This target presents a mixed surface: exposed aromatic rings and small nonpolar residues lie beside acidic groups, an arginine and bare backbone. A binder must cover the greasy parts while giving the charges and backbone polar groups suitable partners. The target is Regulation of enolase protein 1, a concanavalin A-like protein from the Terrabacteria group, and the binder is a nanobody. Nothing here was measured: structures were computed, and each binding verdict rests on how a structure prediction model rated the interface.

Target sequence: MTPQAPPPPAIAGLPPLAWQHTPVAADHHAGRQALSLTAGAGTDWFVDPVGEYRTHNAPALLFDCPDGEFALSARVTVDFAAAFDAGVLCLRIDEEHWAKLCFEYSPQRRPMVVTVVTNGTSDDANAVTVEASSVHLRVLRKGSAYAFHYSLDGSTWQFARLFRLTGAADAPTRVGFLAQSPTGGRCTATFEQISLVDVVPDDLRGGR

Starting nanobody: EVQLVESGGGLVQAGGSLRLSCVASGITSRLVHMAWYRQPPGNERDWVATILFDTTSYADSVKGRFTVSRDNAKNTLYLQMNSLEPEDTATYYCWDVDIDIWGQGTLVTVSS

A model of the two together, with the target as the first chain:
């Protein structure tokens, strides 16, 4: 029996949210200003560039991207147990056009910032190993481009990736939060200090 | 119709070893994303190990003692269980994560 998904929470400062695949558990702790998502076993978004394997079952909480420029950021903490457990800020048009900015456990059991851009097939890249228990992640849009940034202190941002998504021009793009446990039994990701603003740096490669 | 059949369970003394097999029949996913779970008597099903492509992950309680592997030529997933403890007593199931099918299970009993 699949549990009934809770209604999507209302999060201050964000447009209405909707589930894209339901989590095992979700909590919005208004007093702590925290969103937690728990992903079940075998959950991921991935389109294998080598063969036929694909999966799209990781739970996500998404809203329609605002018009114009935006930056969505959060401090991400993950209960790492197995390779590829992750807490994620993501963009989604459809199953073949999406992107993930991940705080992720590597096969070497190292927490890392990892990016995946999928335009038909997935293009993965590691950015940095994170020695702290959390990392700040930021997804930005300027013009037709998206960027991924990360910050170890919440105020100094580093550039990770610049890209576009090549989905249909009239298909809406959504942005939000995701948890995954591709090889583990479960994974809980917690998102705090969630911020959505309509001012982005002039130079997306600069990190500012 | 895809079917998973586990075998290799049995009674073993603590400290012993067993190798479980999970044979896939029918049209399969080529065993890309497979997992082992176990259900101890009177308890819920617990995750044991997963293999995704060439990456393996293990529950803390079995790490270092259990090894998951597969042989695609034989359509078989394996679980090598070493240094068995009475707490490993359970029915063991294989799961094809990609197509969401489970085997019927094989019982492992570890005696003191």
């Amino acid at each position: 029996m699949t549990p009934q998904a809770p209604p999507p929470p209302a999060i201050a400062g964000l447009p209405p949210l909707a589930w894209q695949h339901t989590p095992v558990a979700a909590d919005h702790h208004a007093g702590r200003q925290a969103l937690s998502l728990t992903a079940g076993a075998g959950t991921d978004w991935f389109v294998d560039p080598v063969g036929e394997y694909r999966t799209h079952n990781a739970p996500a909480l998404l809203f329609d991207c605002p018009d114009g420029e935006f930056a969505l950021s959060a401090r991400v903490t993950v209960d790492f147990a197995a390779a590829f457990d992750a807490g994620v800020l993501c963009l989604r048009i459809d199953e073949e056009h999406w992107a993930k900015l991940c705080f992720e456990y590597s096969p070497q059991r190292r927490p890392m910032v990892v990016t995946v851009v999928t335009n038909g097939t997935s293009d993965d890249a590691n950015a940095v190993t994170v020695e702290a228990s959390s990392v700040h992640l930021r997804v930005l849009r300027k013009g037709s481009a998206y960027a991924f940034h990360y910050s170890l202190d919440g105020s100094t941002w580093q550039f990770a990736r610049l890209f576009r998504l090549t989905g249909a021009a009239d298909a809406p793009t959504r942005v939000g939060f995701l948890a995954q446990s591709p090889t583990g039994g479960r994974c809980t990701a917690t998102f705090e200090q969630i911020s959505l603003v309509d001012v982005v740096p002039d130079d997306l490669r600069g990190g500012r | 119709e895809v079917q998973l059949v586990e075998s290799g369970g049995g009674l073993v003394q603590a400290g012993g070893s067993l190798r479980l097999s999970c044979v896939a029949s029918g049209i399969t996913s080529r065993l890309v994303h497979m997992a082992w779970y176990r259900q101890p008597p009177g308890n819920e099903r617990d995750w044991v190990a997963t293999i995704l492509f060439d990456t393996t992950s293990y529950a803390d309680s079995v790490k270092g003692r259990f090894t998951v592997s597969r042989d695609n030529a034989k359509n078989t997933l394996y679980l090598q269980m070493n240094s068995l403890e009475p707490e490993d007593t359970a029915t063991y199931y294989c799961w094809d994560v990609d197509i969401d099918i489970w085997g019927q299970g094989t019982l492992v009993t570890v005696s003191s």

Residues are numbered sequentially along each chain. In the starting model, the binder's CDR1 and CDR2 met target Tyr53 and Thr183, while its CDR3 lay near target Ala41, Gly42 and Tyr53.

### Design 1: Thr50 to Asp, Asp98 to Ser

These substitutions, in CDR2 and CDR3, were predicted to be damaging, so the start remained the best design so far. Binder Thr50 had packed on target Thr183 and hydrogen-bonded to its backbone; Asp98 had packed on target Tyr53. The model placed neither replacement reliably. Perhaps the new charge at 50 suited that uncharged stretch poorly, but the pair was not separated.

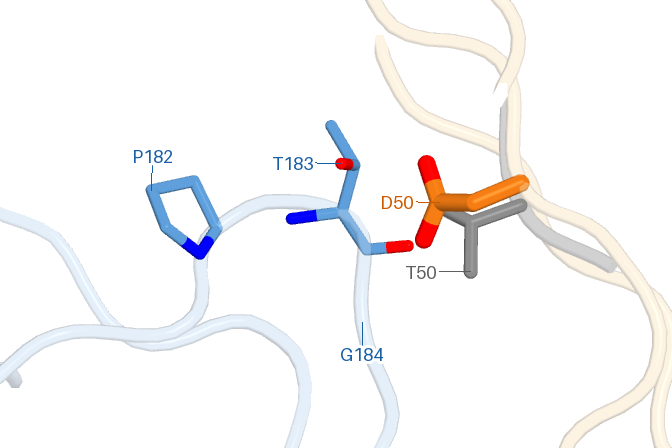
Thr50 to Asp (old side chain gray, new one orange), with target Pro182, Thr183 and Gly184 in blue. Dashes in these pictures mark polar contacts in a single prediction; some don't hold up in repeat predictions, and the text doesn't count them.

### Design 2: Ser29 to Phe, Phe53 to Tyr

With one substitution in CDR1 and one in CDR2, the modelled interface deteriorated, and the design was set aside. Residue 29 had no steady target contact before or after. Binder Tyr53 kept its packing on target Tyr53 and gained a hydrogen bond to Asp48. Elsewhere, Thr50 lost its hydrogen bond to the Thr183 backbone, and Trp95 its packing on Ala41, although Trp47 now reached Ala41. Those losses may have outweighed the gain.

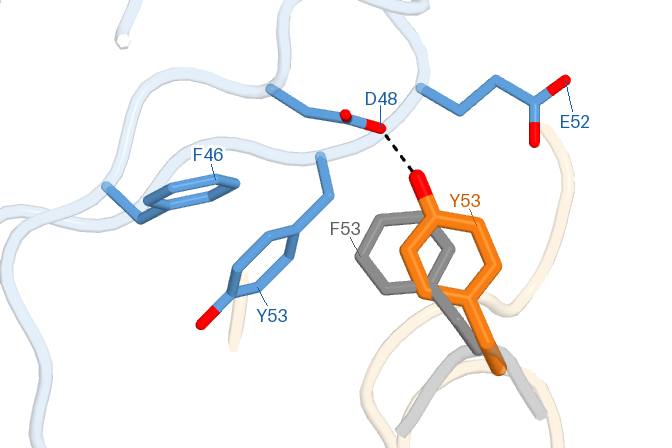
Phe53 to Tyr, with target Phe46, Asp48, Glu52 and Tyr53.

### Design 3: Ser57 to Ile, Trp95 to Arg

Predicted affinity fell sharply with this CDR2 and CDR3 pair, which was not kept. Ser57 had packed on target Thr183 and hydrogen-bonded to it, while Trp95 had packed on Ala41. Neither new side chain had a dependable modelled position. Ile cannot make a side-chain hydrogen bond, which may have contributed, but the share of each substitution is unknown.

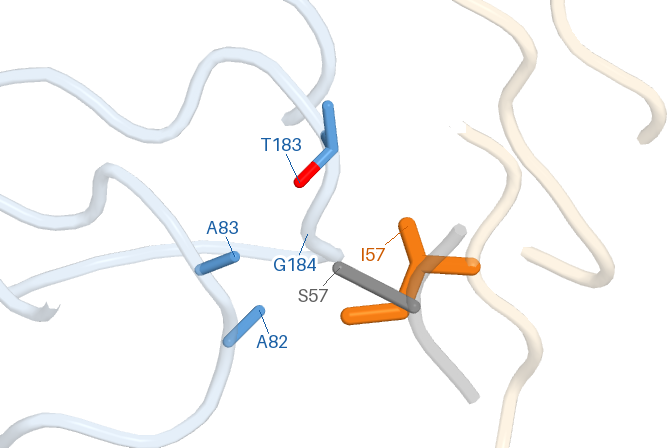
Ser57 to Ile, with target Ala82, Ala83, Thr183 and Gly184.

### Design 4: Ser57 to Asp, Val97 to Ile

This pair was predicted to be severely damaging, and the start still stood. Ser57 had the Thr183 contacts just described, and Val97, in CDR3, had packed on target Gly42. Again the model gave no trustworthy placement for the replacements. Asp is still polar and Ile is only slightly larger than Val, so the contacts do not explain so large a drop.

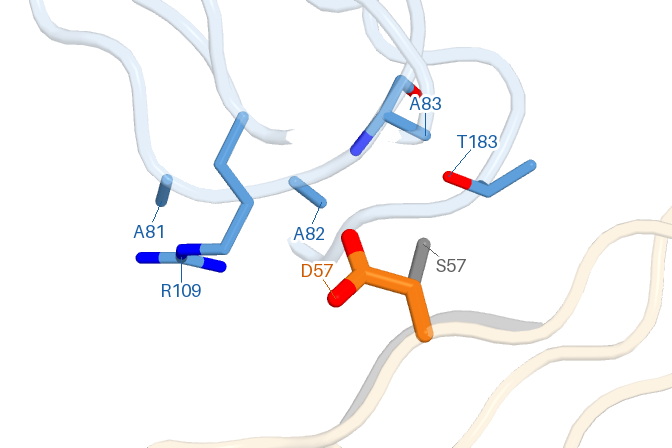
Ser57 to Asp, the variant laid onto the earlier design's pose, with target Ala81, Ala82, Ala83, Arg109 and Thr183.

### Design 5: His33 to Tyr, Asp98 to Gly

The modelled interface improved, and both substitutions were carried forward. In CDR1, His33 had packed on target Gly42 and hydrogen-bonded to Tyr53 and the Pro182 backbone. Tyr33 kept the Pro182 bond and packed on Tyr53, Thr55 and Pro182. In CDR3, Gly98 gave up Asp98's packing on Tyr53 but made a backbone-to-backbone hydrogen bond with target Arg54. The larger aromatic ring at 33 plausibly helped, though the pair was tested only together.

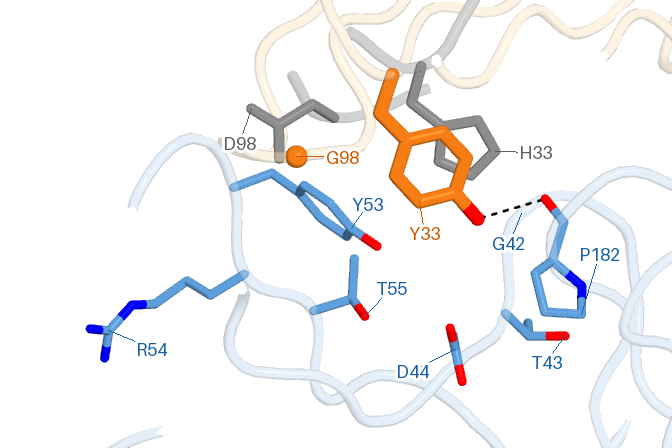
His33 to Tyr and Asp98 to Gly, with target Gly42, Thr43, Asp44, Tyr53, Arg54, Thr55 and Pro182.

### Design 6: Arg30 to Ser, Leu52 to Ala

Predicted affinity was far lower, so these CDR1 and CDR2 substitutions were dropped. Arg30 had formed a salt bridge with target Glu52, and Leu52 had packed on Tyr53, Phe84 and Thr183. Neither replacement was confidently placed. Ala offers much less nonpolar surface than Leu, a likely handicap beside those aromatic rings, but the loss of Arg's charge is an equally open explanation.

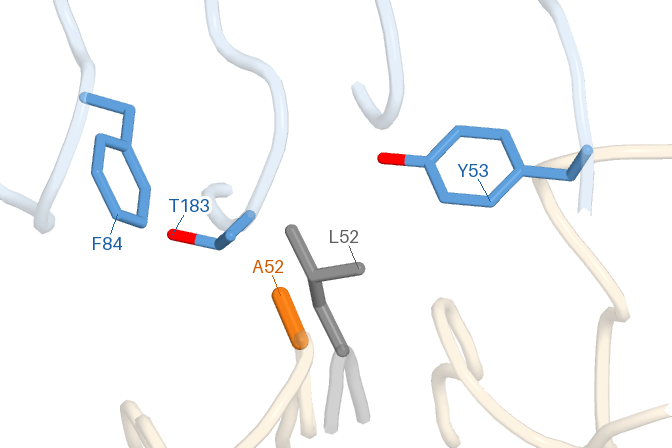
Leu52 to Ala, with target Tyr53, Phe84 and Thr183.

### Design 7: Thr55 to Ile, Ser57 to Glu

This CDR2 pair was predicted to be advantageous and joined the best design so far. Thr55 had packed only on target Thr183; Ile55 also covered Phe84 and Pro107. Ser57's hydrogen bond to the Thr183 backbone gave way to Glu57's salt bridge with Arg109, plus packing on Ala82 and Thr183. Nonpolar contact and opposite charges probably both helped. Negative charge at 57 was evidently no guarantee, since the shorter Asp had appeared in a failing pair.

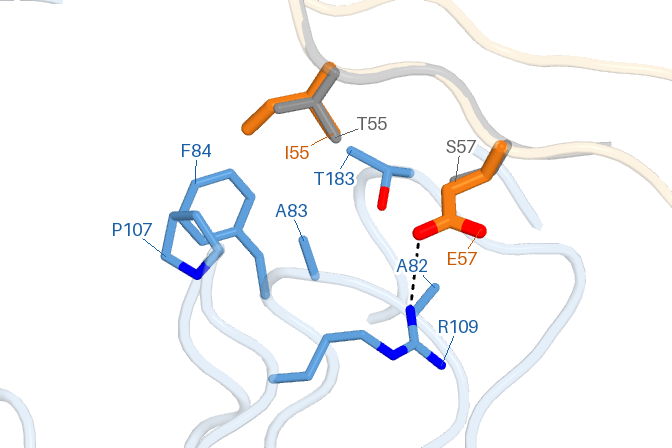
Thr55 to Ile and Ser57 to Glu, with target Ala82, Ala83, Phe84, Pro107, Arg109 and Thr183.

### Design 8: Arg30 to Gln, Val32 to Ile

Both CDR1 substitutions were predicted to be tolerated together, leaving affinity essentially unchanged; they were not adopted. Gln30 lost Arg30's salt bridge and made only slight contact with target Glu52. Ile32 packed on Glu52 and Tyr53 just as Val32 had. Either the salt bridge counted for little, or the slightly bulkier Ile made up for it.

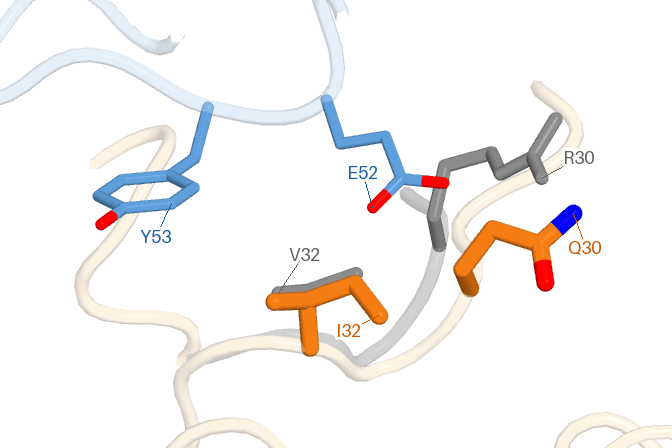
Arg30 to Gln and Val32 to Ile, with target Glu52 and Tyr53.

### Design 9: Phe53 to Tyr, Val97 to Asn

Predicted affinity rose, and this CDR2 and CDR3 pair was retained. Binder Tyr53 preserved Phe53's packing on target Glu52 and Tyr53 while adding packing and a hydrogen bond to Asp48. Asn97 replaced Val97's packing on Gly42 with hydrogen bonds to the Gly42 backbone and to Thr55. The added polar groups likely suited these partners. Phe53 to Tyr had been in a losing pair earlier, so its own effect remains uncertain.

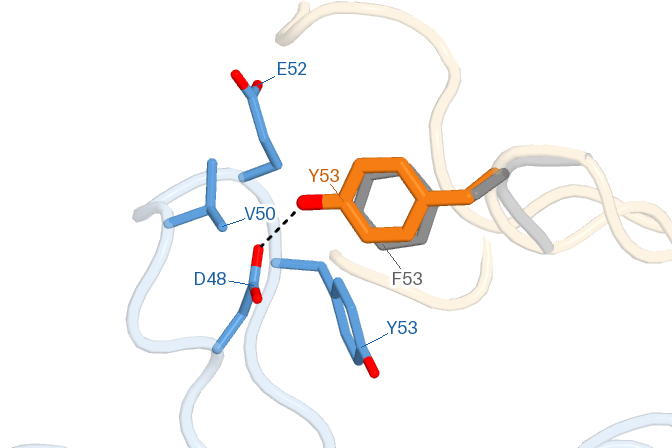
Phe53 to Tyr, with target Asp48, Val50, Glu52 and Tyr53.

### Design 10: Tyr33 to Arg, Gly98 to Ile

The modelled interface deteriorated badly, and the substitutions were rejected. Arg33 gained a salt bridge with target Asp44 but lost Tyr33's packing on Tyr53 and Pro182 and its hydrogen bond to the Pro182 backbone. Ile98 packed on target Tyr53, yet Asn97 lost its bond to Thr55, and Trp95 its packing on Gly42. One new charge pair apparently could not repay these losses.

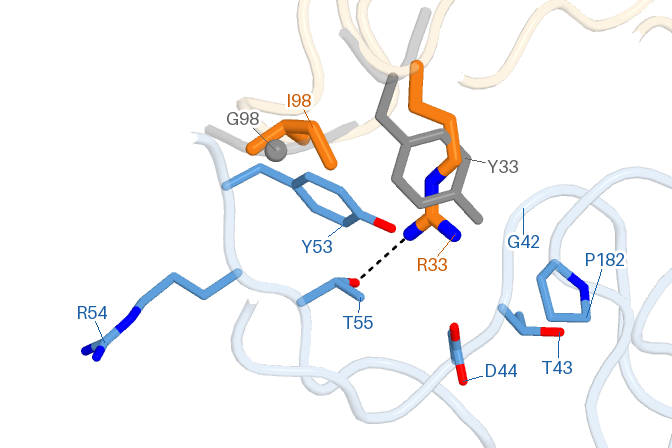
Tyr33 to Arg and Gly98 to Ile, with target Gly42, Thr43, Asp44, Tyr53, Arg54, Thr55 and Pro182.

### Design 11: Glu57 to Ile, Gly98 to Tyr

Predicted affinity dropped steeply, and the best design so far was unchanged. Glu57 had paired with target Arg109 and packed on Ala82 and Thr183; Gly98 had only light contact with Tyr53 and Arg54. The model could not settle either new side chain. Ile cannot answer Arg109's charge, a probable weakness, but the bulky Tyr98 may share the blame.

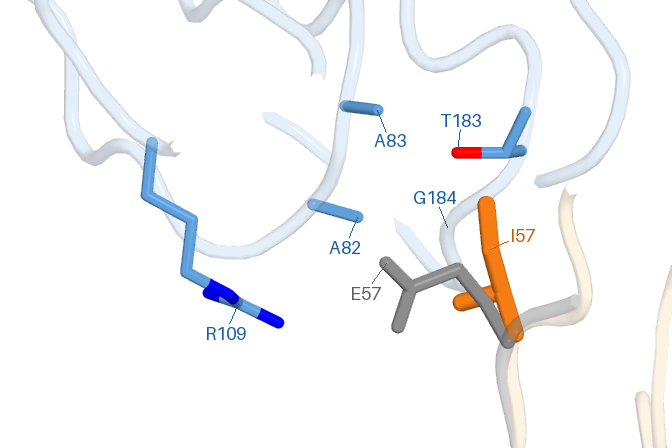
Glu57 to Ile, the variant laid onto the earlier design's pose, with target Ala82, Ala83, Arg109, Thr183 and Gly184.

### Design 12: Arg30 to Tyr, Thr50 to Ile

This CDR1 and CDR2 pair was predicted to be damaging and was discarded. Tyr30 still packed on target Glu52, without the salt bridge, and Ile50 still packed on Thr183. Leu52 lost its contact with Phe84. That lost nonpolar contact may have mattered, but the contacts account for the decline only partly.

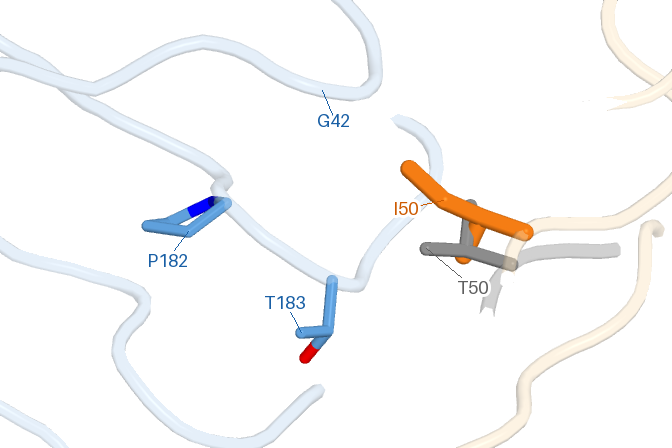
Thr50 to Ile, with target Gly42, Pro182 and Thr183.

### Design 13: Arg30 to Glu, Glu57 to Pro

Predicted affinity was much lower, and neither substitution was kept. Each removed a salt bridge: Arg30 with target Glu52, and Glu57 with target Arg109. No reliable position emerged for either replacement. Glu30 would bring negative charge towards the negative Glu52, while Pro57 has no charge to offer Arg109; the two effects cannot be separated.

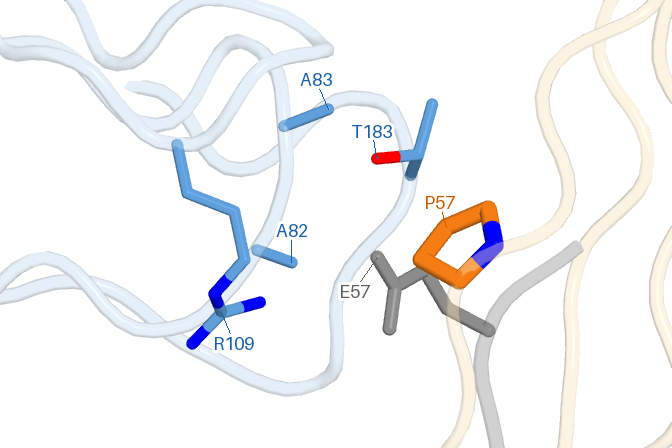
Glu57 to Pro, with target Ala82, Ala83, Arg109 and Thr183.

### Design 14: Tyr33 to Met, Trp95 to Ser

The modelled interface was far poorer, so this CDR1 and CDR3 pair went no further. Met33 still packed on target Tyr53 and Pro182 but lost the hydrogen bond to the Pro182 backbone, which its side chain is ill-suited to make. Ser95 lost Trp95's packing on Gly42. New hydrogen bonds from Thr50 and Glu57 to the backbones of Thr183 and Ala83 did not rescue the design.

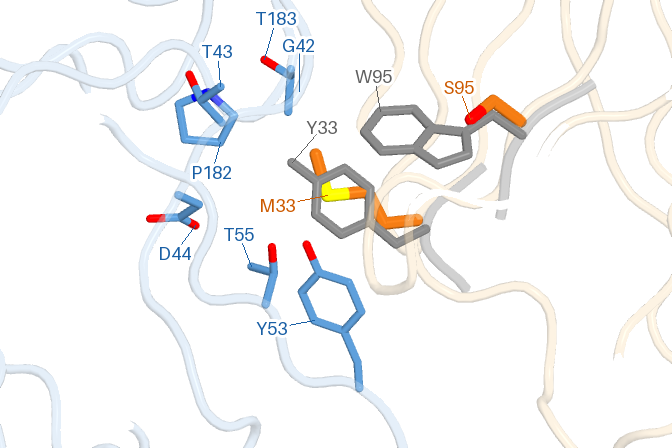
Tyr33 to Met and Trp95 to Ser, with target Gly42, Thr43, Asp44, Tyr53, Thr55, Pro182 and Thr183.

### Design 15: Tyr53 to Lys, Trp95 to Asn

Predicted affinity barely moved, and the substitutions were not adopted. Lys53 exchanged Tyr53's hydrogen bond and packing for a salt bridge with target Asp48. Asn95 made no steady contact, while Asn97 lost its bond to Thr55 but packed on Gly42. The new charge pair may have offset the lost aromatic contact.

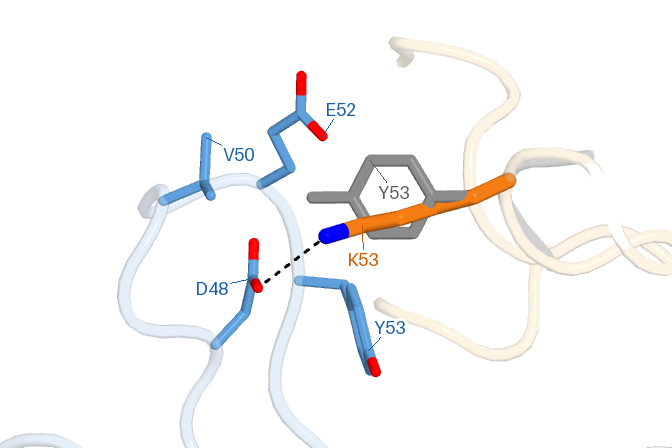
Tyr53 to Lys, with target Asp48, Val50, Glu52 and Tyr53.

### The final design

The best design overall was the one reached in design 9, carrying Tyr33, Tyr53, Ile55, Glu57, Asn97 and Gly98. Its predicted affinity was far higher than the start's.

Final nanobody: EVQLVESGGGLVQAGGSLRLSCVASGITSRLVYMAWYRQPPGNERDWVATILYDITEYADSVKGRFTVSRDNAKNTLYLQMNSLEPEDTATYYCWDNGIDIWGQGTLVTVSS

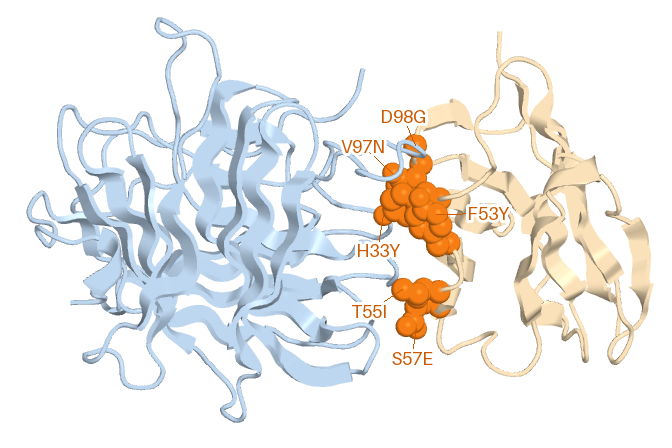
The whole final complex, with the target pale blue, the binder pale orange and the side chains that differ from the start as orange spheres.

### What this target wants from a binder

The predictions favor an aromatic side chain with a hydrogen-bonding group at binder position 33, where Tyr meets target Tyr53 and Pro182; the pairs that brought in Arg or Met fared far worse. At 57, they favor Glu, which can reach target Arg109. Ile, Pro and the shorter Asp there all appeared in strongly losing pairs.

Nonpolar side chains suit 52 and 55, near target Phe84, though the evidence comes from paired substitutions. Position 53 accepts Tyr or, in one neutral pair, Lys, both able to engage target Asp48. Asn at 97 can serve the Gly42 backbone and Thr55. Gly is the safest choice at 98, since Ile and Tyr both accompanied large losses. Thr is best kept at 50, where Asp and Ile each came with a decline.

Two positions call for more caution. Arg30 matches target Glu52, yet Gln was tolerated in one pair, so its salt bridge may not be essential; a negative charge there looks unwise. Trp95 was replaced by Asn in a neutral pair, but by Arg and Ser in heavily losing ones. Because every design changed two residues, these remain leads to test one at a time.